The target is 6-carboxy-5,6,7,8-tetrahydropterin synthase from Pseudomonadota, an enzyme of the pathway that makes queuosine; the sequence may be one domain of it. The binder is an antibody Fv, a VH paired with a VL, and residues are numbered sequentially along each chain shown.

Target sequence: MGGSDDGFEFICTRRIEFDAAHRILNHESKCKMLHGHRYALEASFTAKKLDDLGRVIDFGTIREVLGSWVEEHLDHNTILSIKDKKLGGKISSETGQKIYYLKENPTAENIANHLLKEICPKLFAKKNVKCVAIKLYETPNCYVETK

Starting design: VH: DVQLQESGPSLVKPSQTLSLTCSVTGDSGSPAVLSWIRKFPGNRLEYMGFVDLVIPPNYNPSLKSRISITRDTSKNQYYLDLNSVTTEDTATYYCANAMLYYWGQGTLVTVSA VL: DIVLTQSPATLSVTPGNSVSLSCRASQSISNQLHWYQQKSHESPRLLIKYASTLMSGIPSRFSGSGSGTDFTLSINSVETEDFGMYFCQQSFAYPRTFGGGTKLEIK

A model of the two together, with the target as the first chain:
Amino acid sequence: MGGSDDGFEFICTRRIEFDAAHRILNHESKCKMLHGHRYALEASFTAKKLDDLGRVIDFGTIREVLGSWVEEHLDHNTILSIKDKKLGGKISSETGQKIYYLKENPTAENIANHLLKEICPKLFAKKNVKCVAIKLYETPNCYVETK
Amino acid sequence: DVQLQESGPSLVKPSQTLSLTCSVTGDSGSPAVLSWIRKFPGNRLEYMGFVDLVIPPNYNPSLKSRISITRDTSKNQYYLDLNSVTTEDTATYYCANAMLYYWGQGTLVTVSA
Amino acid sequence: DIVLTQSPATLSVTPGNSVSLSCRASQSISNQLHWYQQKSHESPRLLIKYASTLMSGIPSRFSGSGSGTDFTLSINSVETEDFGMYFCQQSFAYPRTFGGGTKLEIK
């Protein structure tokens, strides 16, 4: 690789949308109520070395790996804190719905950090890339970014 | 694009374990979530469960003590094990990706003495 | 488990005519109903996701409608390649479940 190792770097980003309900446990406002968003997730990847076709990673691979995982586990689903299992249990027992549980309150920040720190590293472990940022929109104009 | 193909024995004796492999090919890589579905004689479809790269497997409660779905990331392969089979487990077995957008070709497994 | 009841079990139609296939859920599943076609010796093919979203590459003569418990797959001007089995599938709750199917056959 040579030199400064700070040469050029490419970042590729894929946008994935999903619908989910959530609530923030012990919130002082309306966010303590179960409510939904059309989330947009932008996941950004880099690699130390481009592939044989000169890419960081194929965009189709991001869709197939991360997109399909999001579609199965988050899309059209409910995201709750693990501490909110009483509500999650009632929803599941009444409707049969699967609940996606987070260790923290499912704020946009915590969802984005969960994707960046826990999900993407495992999903892409054998793809010779690193997910370096997640941008998560709760509305078209409001997002969080974690790096 | 991703292609899925099931393989394994076509005949299994009652009380034995049915073991099938789903092999993945294509330039988009293996799906993060892989499901197994079976179709009985008479056209009844049953979702069996999935294995995931991150989340523990989820199984149909009707099969929960008999089923195991696993994967080998180094081989791009996924496995179905169904224990203690009876003739009622005779079916065509399919693997499919998350949301069941694309399916393997299916493999017929007959359980017979 | 959520039961999906498809009707009729068999539907005979002359090519060129239009048909509607029904799928009814045992509880509300919102729009989380998907339609598959399966021809003899082939794997299921996803036609419509989330009640009404036509998949890429599926002819526009196919359409889906409904929400809650009652769903319909419509085929305008049936063509000879459309004959086969049709299944509905719900993704609202685990386990995912399928309807019993409707066989579309030539009259």

Everything said here about structure and binding comes from computational prediction, and none of it has been measured.

In the starting model, VH covers a helical face of the target. Ile55 lies on an aromatic patch formed by the target's Trp69, His73 and Tyr100, while Asp52 hydrogen-bonds to Trp69 and His73. Leu53 and Val54 reach a greasy stretch around the target's Ile119 and Leu123. Tyr101 and Tyr102 hydrogen-bond to the target's Glu71 and Glu64. VL covers the neighbouring loops: Phe92, Ala93 and Tyr94 line the target's Thr95 to Lys98, Tyr50 and Gln32 meet Asp75 and His76, and Arg96 forms a salt bridge with Glu72. The site is therefore mixed, with acidic side chains, an aromatic patch and a few lysines close together. Each trial below is compared with the reference, the best design so far.

Trial 1 combines VH Asp52 to Glu with VH Ile55 to Ala. The pair is predicted to be neutral, and the reference stays as it is. Glu52 keeps the hydrogen bonds to the target's Trp69 and His73, as expected when one acid replaces another. Ala55 loses the packing on Trp69, His73 and Tyr100. New backbone hydrogen bonds from VH Ala32 to the target's Glu64 and Ser68 may offset that loss.

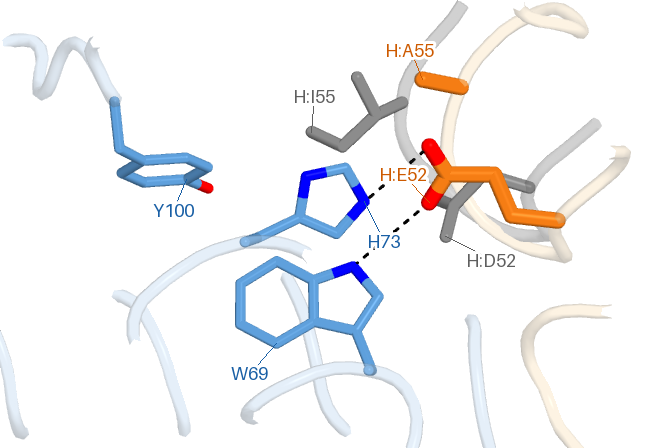
VH Asp52 to Glu and Ile55 to Ala near the target's Trp69, His73 and Tyr100, with old side chains in gray, new ones in orange and target residues in blue. Here and below, any dashes link polar atoms that lie close in one sampled model; a bond that most other predictions lack is treated as absent in the text.

Trial 2 pairs VH Asp52 to Leu with VH Tyr101 to Ser. Predicted binding is sharply reduced, and neither replacement is kept. In the reference, Asp52 hydrogen-bonds to the target's Trp69 and His73, and Tyr101 to its Glu71. The model finds no dependable placement for the variant, so there are no new contacts to compare. Leucine cannot make the hydrogen bonds of aspartate, which may contribute, but the trial does not separate the two changes.

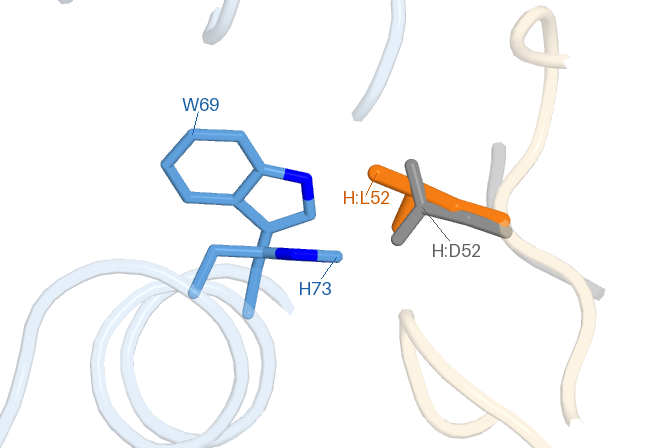
VH Asp52 to Leu, laid onto the earlier design's pose, beside the target's Trp69 and His73.

Trial 3 brings in VH Val54 to Gln and VH Ala98 to Ser. Together they are predicted to be strongly deleterious, so the reference is unchanged. Val54 normally packs on the target's Ile119, Lys122 and Leu123, and Ala98 sits against Ser68. With both replaced, the predicted complex loses its definition. Putting a polar glutamine against Ile119 and Leu123 is a plausible cost, though the serine could share the blame.

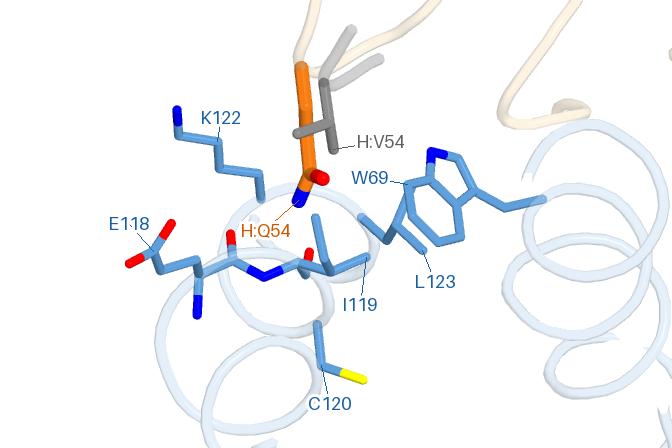
VH Val54 to Gln, laid onto the earlier design's pose, among the target's Trp69, Ile119, Lys122 and Leu123.

Trial 4 joins VH Phe50 to Ile and VL Ala93 to Lys. Predicted affinity decreases, and the reference carries on without them. Ile50 packs on the target's Glu72 where Phe50 packed on His73. Lys93 still covers Gly96 and adds contact with Thr95, so the count of neighbours does not explain the loss. One possibility is that the added positive charge is unwelcome close to the target's Lys98.

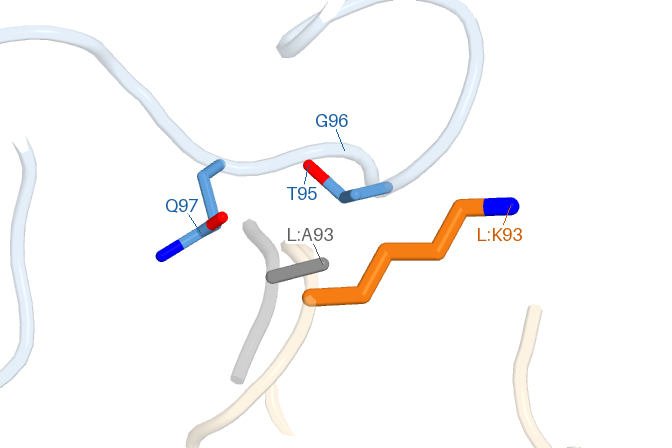
VL Ala93 to Lys beside the target's Thr95, Gly96 and Gln97.

Trial 5 sets VH Ser30 to Glu alongside VH Tyr101 to Ala. Predicted binding is unchanged, and the reference is retained. Residue 30 only grazes the target's Val65 and Lys127, before and after. Ala101 gives up the hydrogen bond and packing of Tyr101 on Glu71, but VL Lys49 now forms a salt bridge with that same glutamate, which may compensate. Since losing the Tyr101 side chain is tolerated here, Leu52 becomes the likelier culprit in trial 2, though serine is not alanine.

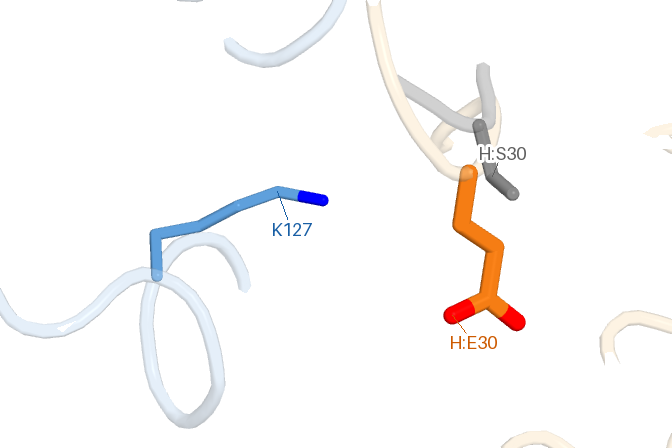
VH Ser30 to Glu near the target's Lys127.

Trial 6 tests VH Pro31 to Glu with VL Gln32 to Asn. The outcome is predicted to be neutral, leaving the reference in place. Pro31 has only a marginal contact with the target's Glu64, and Glu31 has no steady one. On the other chain, Asn32 packs on the target's His76 just as Gln32 does. The two VL side chains are both polar amides, so the shorter one appears to serve equally well.

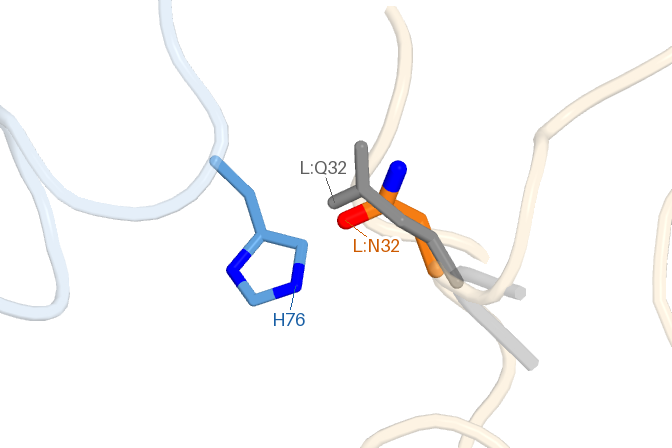
VL Gln32 to Asn beside the target's His76.

Trial 7 couples VH Leu53 to Tyr with VH Ala98 to Lys. This is predicted to weaken binding severely, and the reference does not move. Leu53 packs on the target's Leu123, and Ala98 on Ser68; the variant yields no reliable arrangement in which to see what replaces them. Lysine is far larger than alanine, so crowding at position 98 is a reasonable suspicion. Ala98 has now been replaced in two strongly deleterious trials, each time with a neighbouring change that could also be responsible.

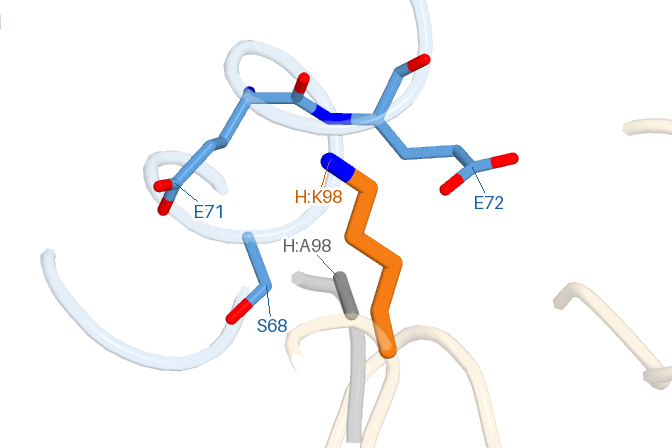
VH Ala98 to Lys near the target's Ser68, Glu71 and Glu72.

Trial 8 places VH Phe50 to Ile together with VH Tyr102 to Glu. Predicted affinity stays level, and the reference is kept. Ile50 again shifts its packing from the target's His73 to Glu72. Glu102 loses the hydrogen bond and packing that Tyr102 had on Glu64, as might be expected of two like charges. VL Gln27 gains packing on Thr95, which may help to balance the account. Ile50 is thus tolerated in this setting, which directs suspicion in trial 4 towards Lys93 without proving it.

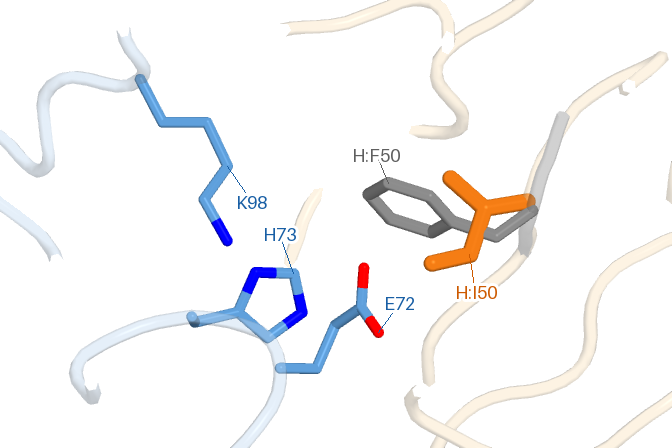
VH Phe50 to Ile near the target's Glu72, His73 and Lys98.

Trial 9 changes two VL residues, Tyr94 to Phe and Arg96 to Ser. Binding is predicted to be reduced, and both are dropped. Tyr94 in the reference hydrogen-bonds to the target's Glu72, pairs backbone to backbone with Gly96 and packs on Lys98; Phe94 merely brushes Gly96. Ser96 has no steady contact, whereas Arg96 holds a salt bridge with Glu72. The likely reason is that Glu72 loses both its polar partner and its positively charged one.

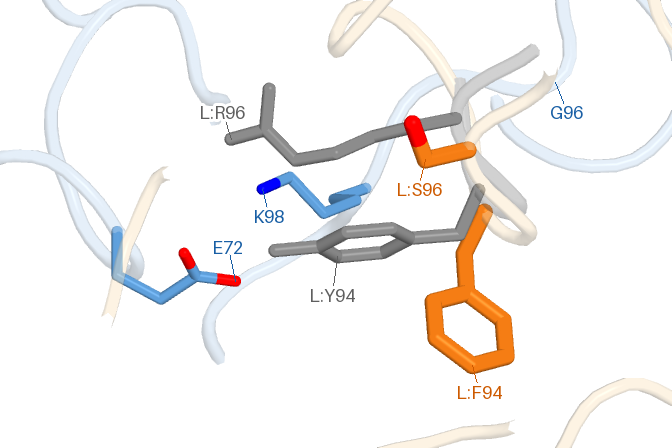
VL Tyr94 to Phe and Arg96 to Ser near the target's Glu72, Gly96 and Lys98.

Trial 10 consists of VH Met99 to His and VL Tyr94 to His. It is predicted to be deleterious, and the reference remains. His99 still packs on the target's Glu71 and adds a hydrogen bond to its backbone. His94 keeps the backbone pairing with Gly96 but loses the hydrogen bond to Glu72 and the packing on Lys98. VH Val54 also lets go of Ile119. The losses at position 94 may outweigh the gain at 99, although the trial cannot isolate either.

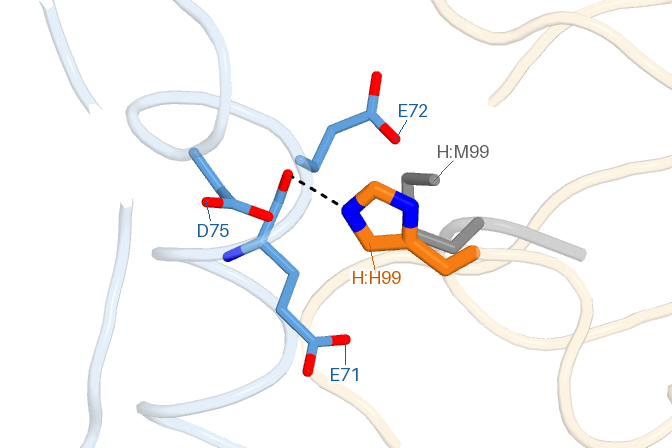
VH Met99 to His beside the target's Glu71, Glu72 and Asp75.

Trial 11 puts VH Pro31 to Arg with VL Tyr94 to Ala. Predicted binding falls steeply, and the reference is untouched. Pro31 has only a slight contact with the target's Glu64, whereas Tyr94 engages Glu72, Gly96 and Lys98. The variant has no settled predicted pose. Alanine is too small and nonpolar to replace the side-chain contacts of tyrosine, which may be the larger part of the loss, but Arg31 cannot be cleared.

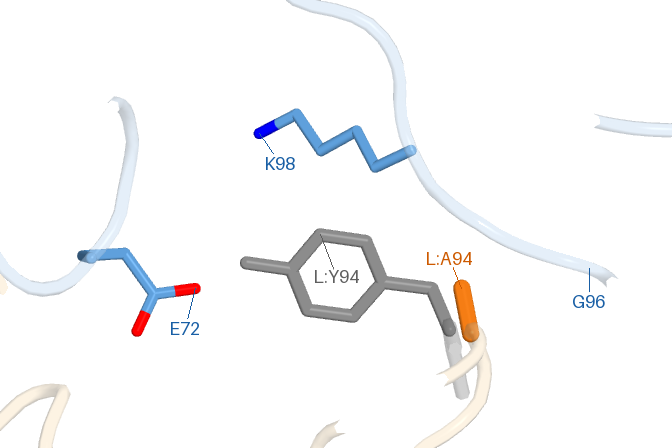
VL Tyr94 to Ala, laid onto the earlier design's pose, near the target's Glu72, Gly96 and Lys98.

Trial 12 unites VH Tyr101 to Arg and VL Arg96 to Lys. Predicted binding is improved, and both replacements enter the reference. Lys96 preserves the salt bridge with the target's Glu72, as another positive side chain can. Arg101 loses Tyr101's contacts with Glu71 and lies near the target's Arg63, a like charge, so its own contacts do not account for the gain. VL Lys49 takes up a salt bridge with Glu71, while VL Tyr94 loses its hydrogen bond to Glu72. That Lys49 bridge also appears in trial 5 without any improvement, so the cause stays open.

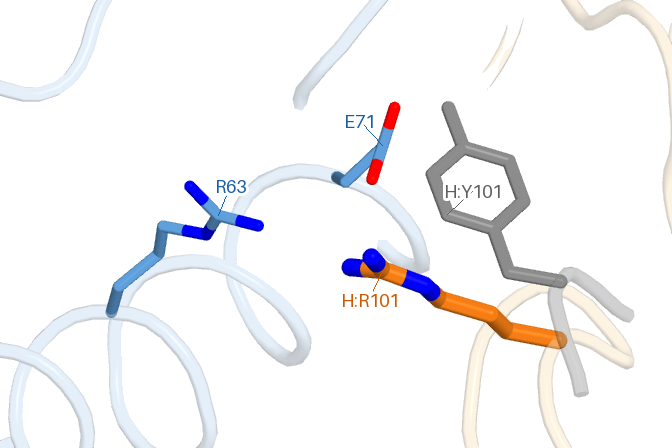
VH Tyr101 to Arg near the target's Arg63 and Glu71.

Trial 13 introduces VH Gly29 to Asp and VH Ile55 to Pro. The combination is predicted to be strongly deleterious, and the reference stands. Asp29 turns a faint contact with the target's Lys127 into packing and a salt bridge. Pro55, however, loses all of Ile55's packing on Trp69, His73 and Tyr100, and VH Asp52 drops its hydrogen bond to Trp69. The loss of the aromatic patch may outweigh the new charge pair, but Ala55 loses the same packing in trial 1 at no predicted cost, so the explanation is incomplete.

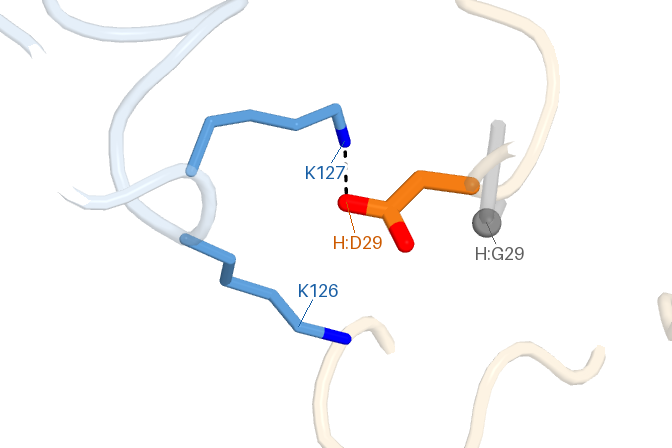
VH Gly29 to Asp near the target's Lys126 and Lys127.

Trial 14 matches VH Ile55 to Phe with VL Tyr94 to Arg. The pair is predicted to strengthen binding, and both are carried forward. Phe55 packs on the same three target residues as Ile55, Trp69, His73 and Tyr100, now with an aromatic ring. Arg94 forms a salt bridge with Glu72 and still packs on Lys98, despite the like charge there. The salt bridge from VL Lys49 to Glu71 disappears. Opposite charge at Glu72 and aromatic character at the patch both suit their surroundings, but their shares in the gain are unknown.

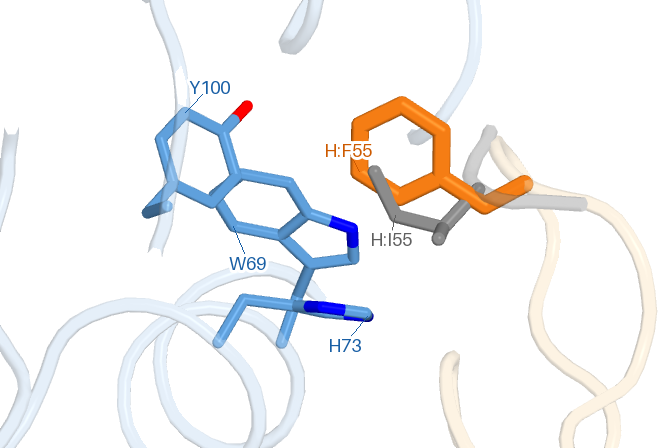
VH Ile55 to Phe on the target's Trp69, His73 and Tyr100.

Trial 15 exchanges VH Asp27 to Thr and VH Ser30 to Pro. Predicted binding is essentially unchanged, and the reference is not updated. Thr27 touches the target's Asp58 and Thr61 as lightly as Asp27 does, and Pro30 remains at the fringe of Val65 and Lys127. VH Asp52 loses its hydrogen bond to Trp69, with no visible penalty. Both positions seem too peripheral for these side chains to matter much.

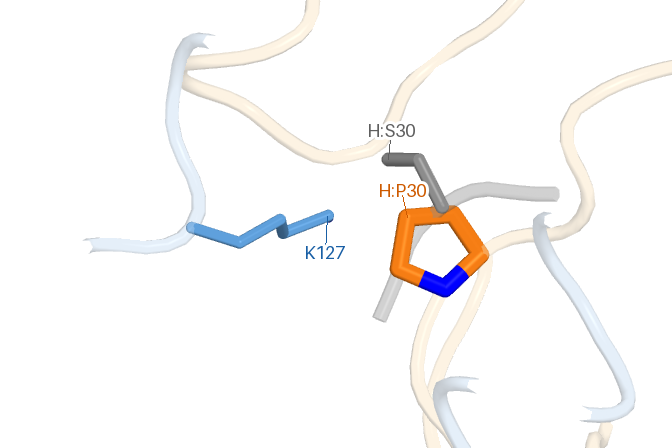
VH Ser30 to Pro near the target's Lys127.

Trial 16 links VH Phe55 to Tyr with VL Tyr50 to Phe. Predicted affinity increases, and both replacements join the reference. Tyr55 keeps the packing on the target's Trp69, His73 and Tyr100 and adds a hydrogen bond to Tyr100. Phe50 in VL still packs on His76 but gives up the hydrogen bond to Asp75. Elsewhere, VH Arg101 now forms a salt bridge with Glu71, while Asp52 loses its bond to Trp69. The added polar contact at Tyr55 is a likely contributor, though not an isolated one.

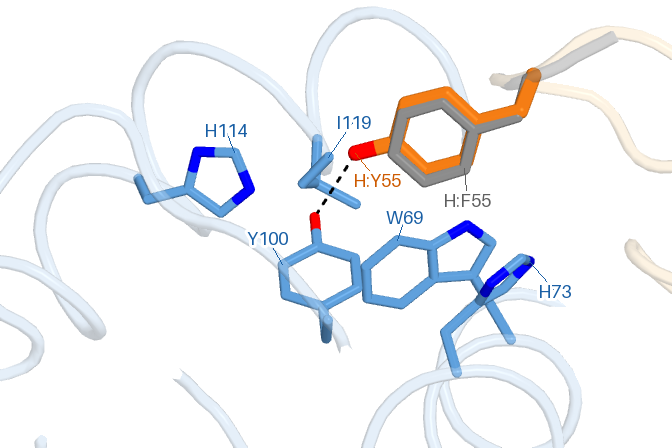
VH Phe55 to Tyr near the target's Trp69, His73, Tyr100, His114 and Ile119.

Trial 17 applies VH Gly29 to Arg and VH Pro31 to Phe. Binding is predicted to weaken, so neither is adopted. Arg29 keeps only a light touch on the target's Thr61, and Phe31 packs on Glu64. VH Ser30 gains a hydrogen bond to Lys127, but VH Val2 loses its packing on Glu64, and Ala32 its backbone pairing with the same residue. Setting a large aromatic ring against a charged glutamate is a poor match in polarity, which may be part of the reason.

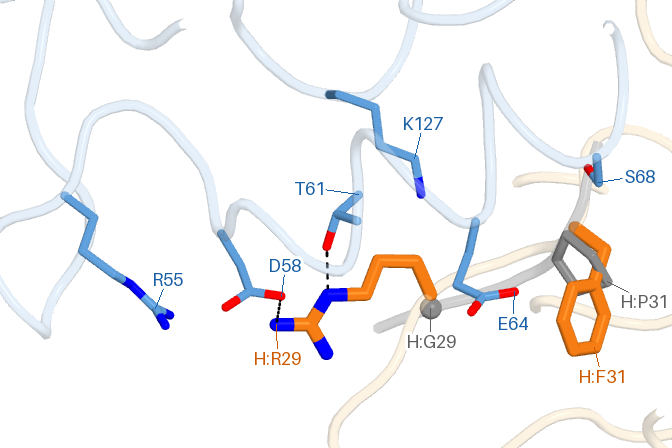
VH Gly29 to Arg and Pro31 to Phe near the target's Asp58, Thr61, Glu64, Ser68 and Lys127.

The best design overall is the one reached in trial 16, predicted to bind far better than the start. It differs from the start by VH Ile55 to Tyr and Tyr101 to Arg, and by VL Tyr50 to Phe, Tyr94 to Arg and Arg96 to Lys.

Final design: VH: DVQLQESGPSLVKPSQTLSLTCSVTGDSGSPAVLSWIRKFPGNRLEYMGFVDLVYPPNYNPSLKSRISITRDTSKNQYYLDLNSVTTEDTATYYCANAMLRYWGQGTLVTVSA VL: DIVLTQSPATLSVTPGNSVSLSCRASQSISNQLHWYQQKSHESPRLLIKFASTLMSGIPSRFSGSGSGTDFTLSINSVETEDFGMYFCQQSFARPKTFGGGTKLEIK

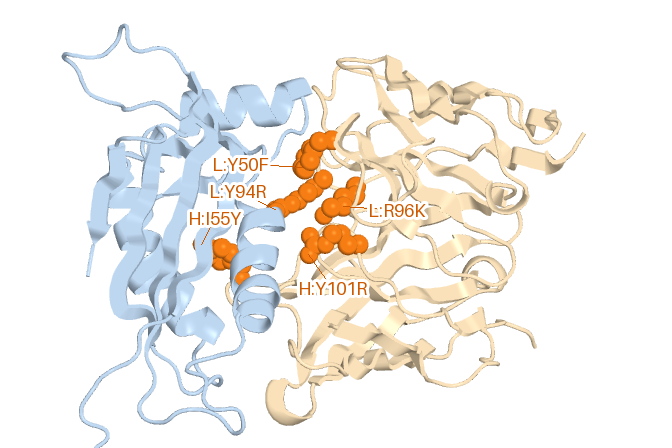
The whole final complex, with the target in pale blue, the binder in pale orange and the side chains that differ from the start as orange spheres.

Taken together, the predictions favor a binder that meets this target's acidic helix with positive charge and its aromatic patch with an aromatic side chain. Glu72 is the clearest case. VL position 96 does well with lysine or arginine, both of which hold the salt bridge, while serine appears only in a weakened pair. VL position 94 favors arginine; phenylalanine, histidine and alanine all occur in weakened combinations, never alone. VH Arg101 eventually reaches Glu71, but alanine is tolerated there too, so this position looks helpful rather than essential.

At VH position 55, facing Trp69, His73 and Tyr100, phenylalanine and then tyrosine accompany improvements. Alanine is tolerated, and proline appears in a strongly weakened pair. VH position 52 favors an acid beside His73, with aspartate and glutamate both acceptable and leucine suspect. Near Ile119 and Leu123, the evidence leans towards keeping VH Val54 and Leu53 as compact, greasy side chains. Ala98 is best left small, since both its replacements come in badly weakened pairs, though neither is tested alone.

The edge is more forgiving in places. VH positions 27 and 30 accept varied side chains, and VL position 32 accepts asparagine. VH positions 29 and 31 call for more care: glutamate at 31 is neutral, but arginine and phenylalanine there, and aspartate and arginine at 29, occur only in weakened pairs. VL Ala93 is also better not exchanged for lysine. The main thing to avoid is judging a replacement by one new contact: Asp29 gains a salt bridge with Lys127 in a variant that is predicted to do much worse.